Nanobody design against ribosomal protein bL21

A phenylalanine on a β-strand, flanked by a tyrosine and several valines, marked the binding site on bL21, a protein of the bacterial large ribosomal subunit. The structures here were computed models, and every effect on binding is a prediction drawn from them, not a measurement.

Target sequence: MYAVVRLAGEQVFVKPDDIIEVPKLDVVEGSTIRCEDVLLFSDGKDVKVGRPLVDGVSVLAEVLEHGKARKVIVFKMKRRKNYRRKNGHRQGFTRLKIKEISA

Starting nanobody (VHH): QVQLVESGGGLVQAGGSLRLSCVVSGSISNVLMMGWYRQAPGKQRELVAAILYDGGIAYVDSVKGRFTISKDNAKKTVYLQMNSLKPEDTADYFCNLVPEEDPREWVWGQGTQVTVSS

Predicted structure:
């Protein structure tokens, strides 16, 4: 079971129990959020593609913490990627734990 | 560093066929999703077809039965066979890849233009 969701302006591939990092969200640490912007969903048998969104599917995620992007990650993948977001004087992220994908 | 290079686009008459290729270069671990997106002028980029890590295959409804996605692991290449092309298939076609180690770090190719004339 997996989905592709839009979170914080980005598309992210998620599975239950994944820990992911997205651009910082204005949410409280320890809270739970529900993402309904689901672009693709699979239950392991069938794949549904959104038009643009998949109806009746949402992703529940727990907000673990907020932080800053690590230099090692920036150096390895795209050392200058963070400053392409130059609207921000900040390179923050929100760490989420994917609790479930409700279909 | 992973790079994607598309090829196979061009001008074709309605009802015709094209095969797009996407060659993956560089070092990459496991891949969660690989596929094709397209963007017509004035529109948002949309998924066309994808191969998922579990062997699942996705197609947008408008291309089902006409397009076939496949891959050749030995050549590190993903193909999009496009049959029965229609003028509404006209777009820039982009290969993409989602790495397992960082699923938000989507990799995109430069795109290849497909133009279908009536």
């Amino acid at each position: 079971m997996y989905a592709v969701v839009r979170l914080a302006g980005e598309q992210v591939f998620v599975k239950p129990d994944d820990i992911i990092e997205v651009p910082k969200l204005d949410v409280v640490e320890g809270s739970t959020i529900r993402c309904e912007d689901v672009l693709l969903f699979s239950d392991g048998k069938d794949v549904k593609v959104g038009r643009p969104l998949v109806d009746g599917v949402s992703v529940l995620a727990e907000v673990l913490e907020h932080g800053k992007a690590r230099k090692v990650i920036v150096f390895k993948m795209k050392r200058r990627k963070n400053y392409r977001r130059k609207n921000g004087h900040r390179q923050g992220f929100t760490r989420l734990k994917i609790k479930e994908i409700s279909a | 560093q992973v790079q994607l290079v598309e090829s196979g686009g061009g001008l074709v008459q309605a009802g015709g066929s094209l095969r797009l290729s996407c060659v993956v270069s560089g070092s990459i671990s496991n891949v969660l999703m690989m596929g094709w997106y397209r963007q017509a002028p004035g529109k948002q980029r949309e998924l066309v077809a994808a191969i998922l890590y579990d062997g699942g295959i996705a197609y947008v409804d408008s291309v089902k039965g006409r397009f076939t996605i496949s891959k050749d692991n030995a050549k590190k290449t993903v193909y999009l066979q496009m049959n029965s092309l229609k003028p509404e298939d006209t777009a820039d076609y982009f290969c993409n890849l989602v790495p397992e180690e960082d699923p938000r770090e989507w990799v995109w190719g430069q795109g290849t233009q497909v133009t279908v004339s009536s």

Numbering runs sequentially along each chain and follows no antibody scheme. At the start, the binder's CDR1 lay on target Val4 and Phe13, CDR2 on Tyr2, Phe13, Lys15 and Val47, and CDR3 on Val4, Gln11, Val12 and Glu21. Its framework reached target Val49 and Arg51. Each candidate was made from, and compared with, the best design so far, called the incumbent. Changed residues always belong to the binder.

Candidate 1. Leu32→Ser/Leu52→Val/Tyr53→Phe was predicted to underperform the incumbent. Leu32 in CDR1 had rested on target Phe13, while in CDR2 Leu52 had met Tyr2, and Tyr53 had touched both rings and Lys15. The variant could not be placed reliably. Less nonpolar cover for the rings may have hurt, but the three effects were inseparable.

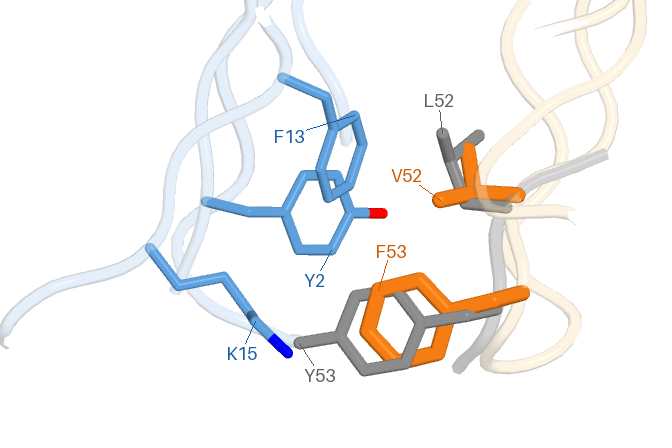
Tyr53→Phe and Leu52→Val near target Tyr2, Phe13 and Lys15, with old side chains gray, new ones orange and target residues blue. In every panel, a dashed line is a polar contact in that particular model; some don't hold up in repeat predictions, and the text doesn't count them.

Candidate 2. With Pro103→Met, the binder was expected to bind far worse. This CDR3 proline had only grazed target Gln11, Val12 and Phe13. The variant had no dependable pose, and such light contacts did not explain the loss.

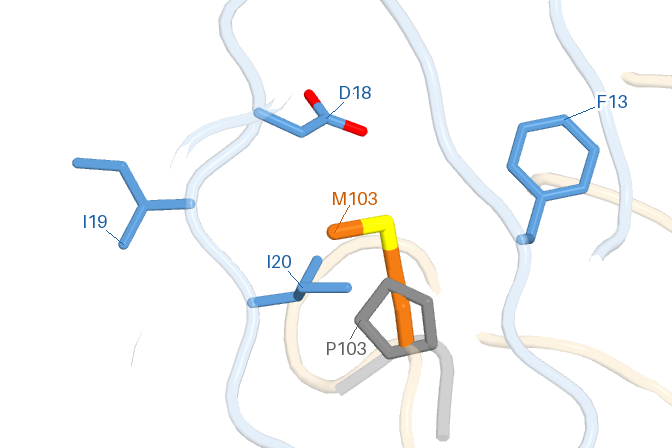
Pro103→Met near target Phe13, Asp18, Ile19 and Ile20.

Candidate 3. For the Pro103→Arg variant, predicted binding improved. In place of proline's glancing contacts, arginine formed a salt bridge with target Asp18, although it also approached the like-charged Lys15. Binder Glu100 gained a salt bridge to that lysine. Charge pairing plausibly supplied what methionine could not, and this became the incumbent.

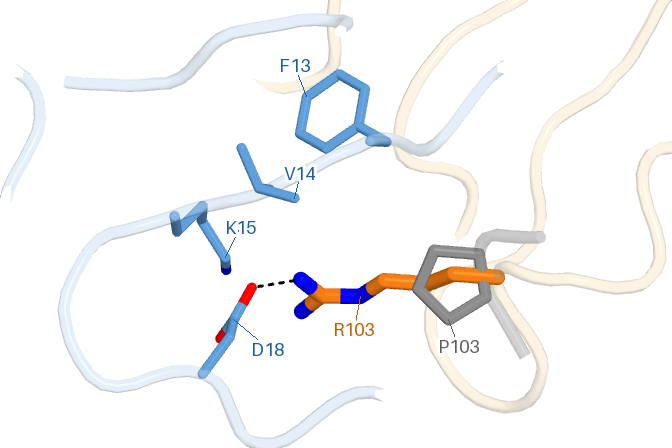
Pro103→Arg near target Phe13, Val14, Lys15 and Asp18.

Candidate 4. Leu32→Pro/Asp54→Ser/Trp106→Met fell far behind the incumbent in the predictions. Leu32 had covered target Phe13, Asp54 in CDR2 had hydrogen-bonded to Tyr2, and Trp106 in CDR3 had lain across Val4 and Gln11. No trustworthy binding mode emerged. Three contacts were disturbed at once, so none could be singled out.

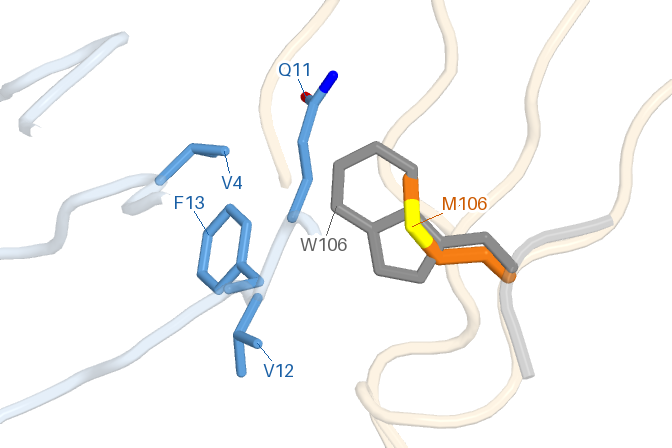
Trp106→Met near target Val4, Gln11, Val12 and Phe13, with the variant overlaid on the earlier design's pose.

Candidate 5. With Ala58→Gly, the binder was expected to bind about equally well. The CDR2 alanine had sat against target Val47, whereas glycine only brushed Val47 and Val49. Framework Tyr37 and Leu47 picked up contacts with target Gln11 and Leu40, and binder Glu100 lost its salt bridge. These shifts may have balanced out, and Ala58 stayed.

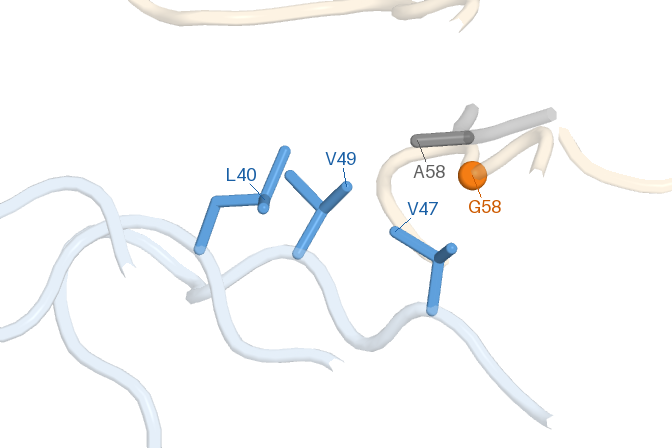
Ala58→Gly near target Leu40, Val47 and Val49.

Candidate 6. For the Gly56→Leu variant, modeled binding strengthened. The CDR2 glycine had scarcely reached target Val47, but leucine lay against the loop of Gly44, Lys45 and Asp46. Binder Met33 also gained packing on target Val4. Even a charged loop offers backbone and aliphatic carbons to pack against, which probably favored the added side chain. This became the incumbent.

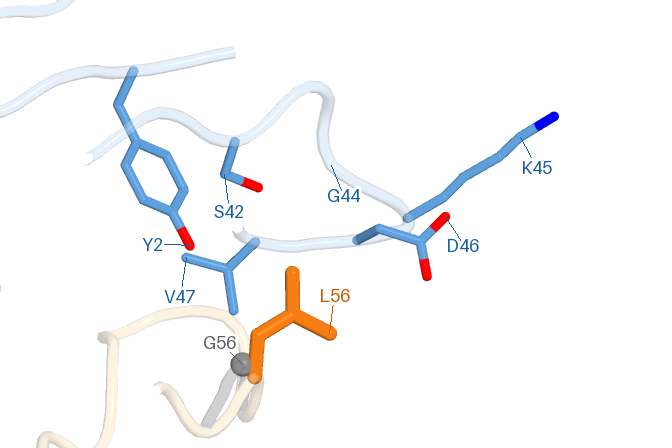
Gly56→Leu near target Gly44, Lys45, Asp46 and Val47.

Candidate 7. Leu52→Ala/Ile57→Thr/Arg104→Gln was predicted to underperform the incumbent by a wide margin. Leu52 had contacted target Tyr2, and Ile57 in CDR2 had skimmed Val47. Arg104 in CDR3 had formed a salt bridge with target Glu10, hydrogen-bonded to the Glu21 backbone and leaned on Glu21 and Val22. The variant's placement was too uncertain to show which loss mattered.

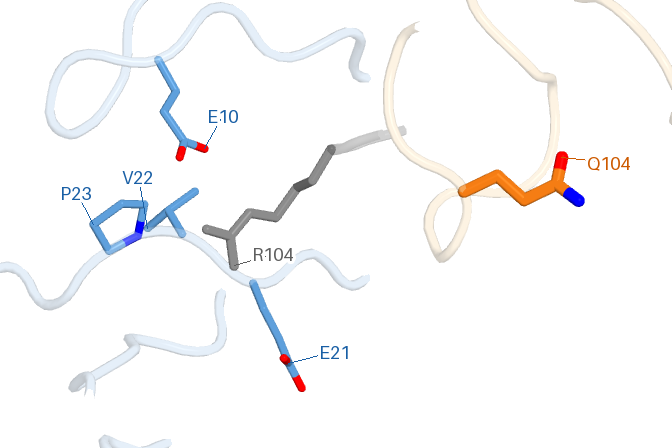
Arg104→Gln near target Glu10, Glu21, Val22 and Pro23, with the variant overlaid on the earlier design's pose.

Candidate 8. With Leu52→Ala alone, the binder was expected to bind worse. Alanine still touched target Tyr2, and binder Tyr53 gained contact with Lys15, but framework Tyr37 lost a hydrogen bond to target Gln11. A methyl group probably covered the Tyr2 ring less fully than leucine had.

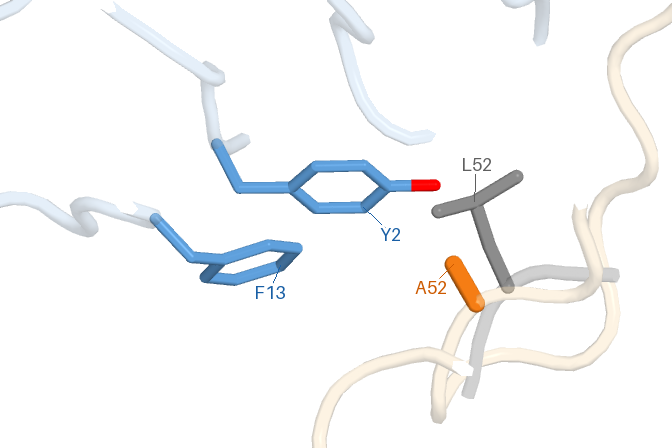
Leu52→Ala near target Tyr2 and Phe13.

Candidate 9. For the Tyr53→Leu variant, predicted binding deteriorated. Tyrosine had spanned target Tyr2 and Phe13, whereas leucine made no lasting contact. New packing of binder Leu52 on target Leu40 and Val47 did not compensate. The position seemed to need the reach and flat face of a ring as well as hydrophobicity.

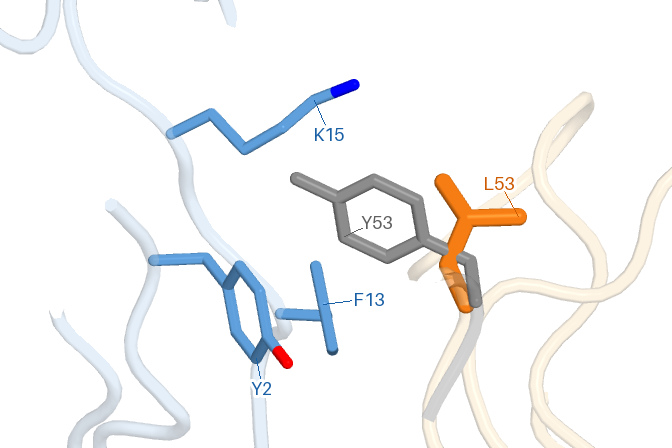
Tyr53→Leu near target Tyr2, Phe13 and Lys15.

Candidate 10. Trp106→Ile came out below the incumbent in the predictions. Tryptophan had covered target Val4 and Gln11, but isoleucine kept only Gln11, and binder Met33 also left Val4. Binder Arg104 replaced Arg103 beside target Asp18 and Lys15. The smaller side chain apparently left Val4 uncovered and let CDR3 rearrange.

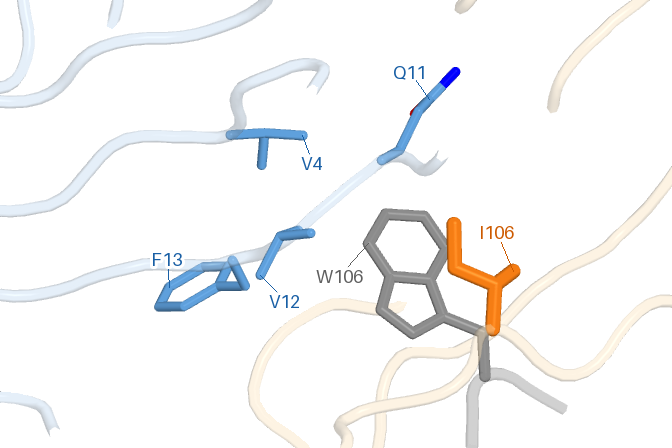
Trp106→Ile near target Val4, Gln11, Val12 and Phe13.

Candidate 11. With Leu32→Tyr, the binder was expected to bind far worse. Leucine had packed on target Phe13, and the variant found no convincing pose. The larger, stiffer tyrosine may not have fitted, although no contacts were available to confirm this.

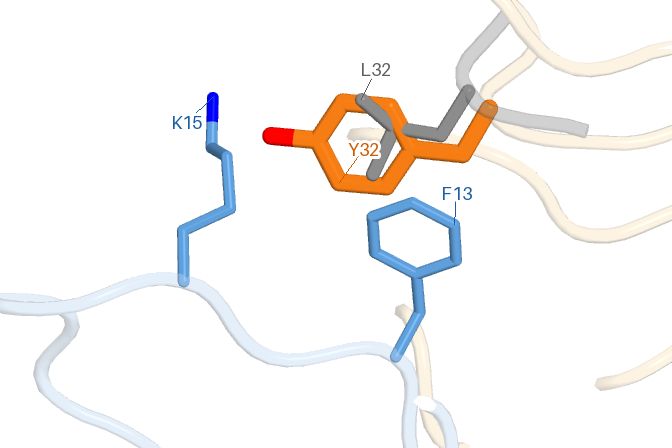
Leu32→Tyr near target Phe13 and Lys15.

Candidate 12. For the Pro99→Leu/Glu100→Asp/Arg104→Gln variant, predicted binding improved. All three changes lay in CDR3. Position 99 made no steady contact before or after, and the shorter Asp100 lost the salt bridge to target Lys15. Position 104 gave up target Glu10, Glu21 and Val22, instead packing on Phe13 and hydrogen-bonding to its backbone. Binder Arg103 moved away from both Asp18 and Lys15, while framework Asp61 gained packing on target Arg51. A closer fit along the Phe13 strand may have outweighed the lost salt bridges, but no single change could be credited. All three passed into the new incumbent.

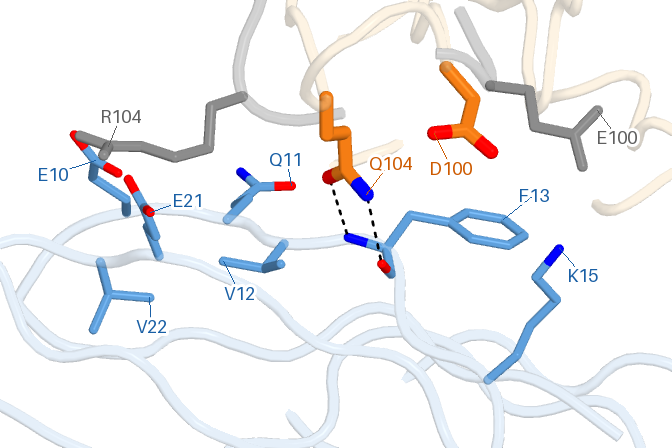
Arg104→Gln and Glu100→Asp near target Glu10, Phe13, Lys15, Glu21 and Val22.

Candidate 13. Leu52→Ala/Ile57→Thr/Glu105→Arg was predicted to trail the incumbent badly. Locally little changed: position 52 still met target Tyr2, 57 still skimmed Val47, and 105 in CDR3 still had no stable partner. Elsewhere, binder Gln104 lost its bond to the Phe13 backbone, and framework Val60 and Asp61 lost packing on target Val49 and Arg51. Binder Arg103 returned to Asp18 and Lys15, and Met33 reached target Leu40. Leu52→Ala had been unfavorable alone and probably contributed, but the other shares were unknown.

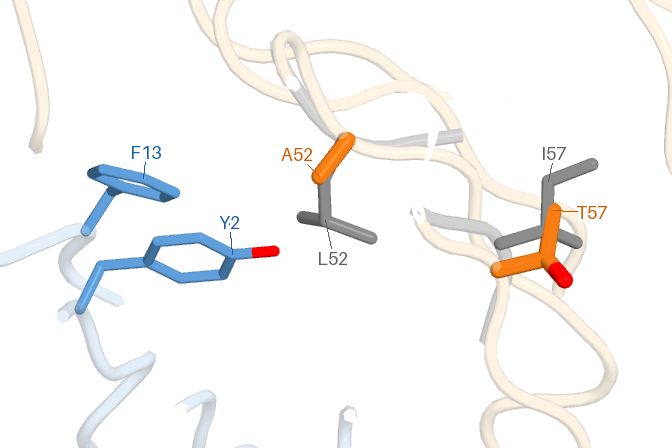
Leu52→Ala and Ile57→Thr, shown with target Tyr2 and Phe13.

Candidate 14. With Trp106→Asn, the binder was expected to bind worse. Asparagine kept tryptophan's hydrogen bond to the target Gln11 backbone but none of its packing on Val4, Gln11 and Val12. Binder Tyr37 and Leu56 lost contacts with Gln11 and Gly44, despite gains elsewhere at target Arg6 and Leu40. The hydrogen bond alone seemed unable to replace the ring.

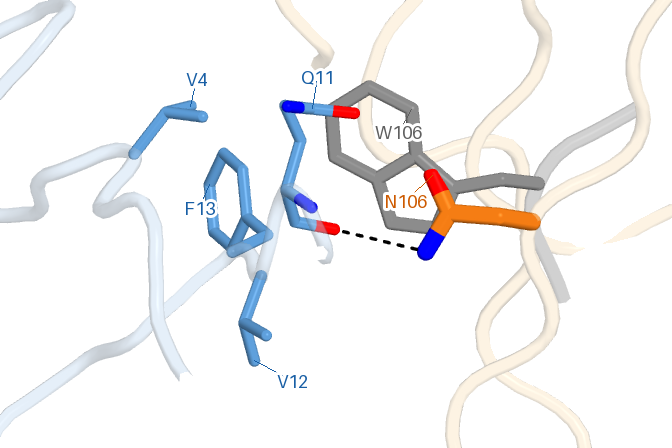
Trp106→Asn near target Val4, Gln11, Val12 and Phe13.

Candidate 15. For the Trp106→Val variant, modeled binding dropped sharply. Valine hardly reached target Gln11, retaining neither tryptophan's packing nor its hydrogen bond. Binder Met33 and Leu56 slipped off target Val4 and Gly44, although binder Leu47 gained Leu40. Losing both roles may explain why valine fared worse than asparagine.

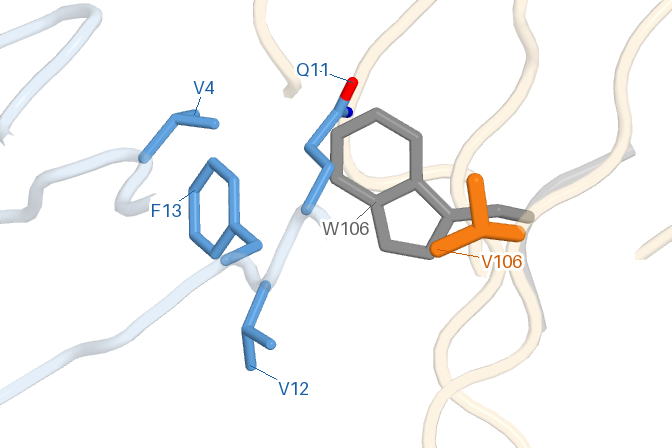
Trp106→Val near target Val4, Gln11, Val12 and Phe13.

Candidate 16. Leu52→Tyr/Tyr53→Val/Trp106→Tyr was predicted to fall far short of the incumbent. It altered the cover of target Tyr2 and Phe13 together with that of Val4, Gln11 and Val12, and no reliable complex resulted. Moving the CDR2 ring by one position may have spoiled the fit, but tyrosine at 106 was never tested alone.

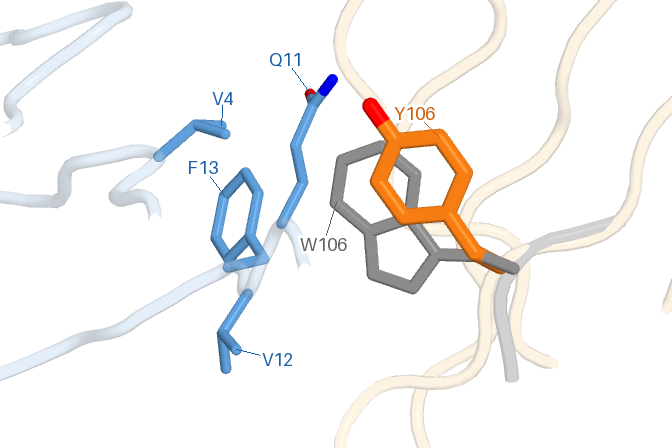
Trp106→Tyr near target Val4, Gln11, Val12 and Phe13, with the variant overlaid on the earlier design's pose.

Candidate 12 was the best design overall, carrying Gly56→Leu/Pro99→Leu/Glu100→Asp/Pro103→Arg/Arg104→Gln. It was predicted to bind far better than the starting nanobody, with a confidently modeled interface.

Final sequence: QVQLVESGGGLVQAGGSLRLSCVVSGSISNVLMMGWYRQAPGKQRELVAAILYDGLIAYVDSVKGRFTISKDNAKKTVYLQMNSLKPEDTADYFCNLVLDEDRQEWVWGQGTQVTVSS

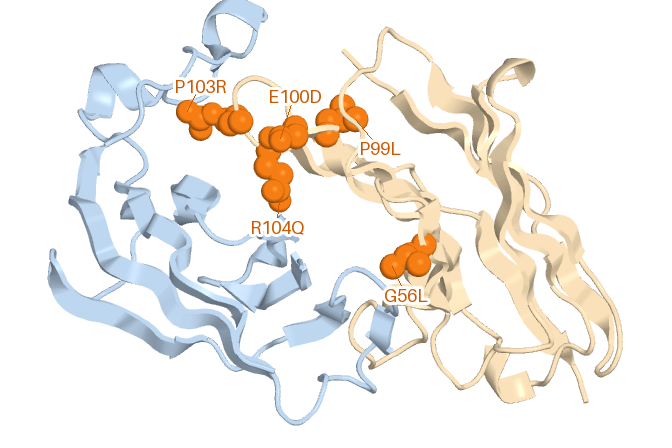
The whole final complex, with the target pale blue, the binder pale orange and side chains that differ from the start as orange spheres.

The predictions favored close, largely nonpolar cover of the target's strands. On the binder, that meant leucine at 32 against Phe13, leucine at 52 against Tyr2, tyrosine at 53 across both rings, and tryptophan at 106 over Val4, Gln11 and Val12. Leucine at 56 extended the interface to the target's Gly44 to Asp46 loop, while 58 tolerated alanine or glycine. Binder Met33, Leu47 and Val60 added packing on target Val4 and Val49, though they were never varied.

The favored design also had hydrogen bonds from binder Asp54 to Tyr2, Tyr37 to Gln11, and Gln104 and Trp106 to the target backbone, plus a salt bridge from Asp61 to Arg51. Arginine at 103 was preferred to proline or methionine, but the CDR3 salt bridges proved dispensable in the final model. The predictions argued against tyrosine at 32, methionine at 103, and smaller side chains at 52, 53 or 106.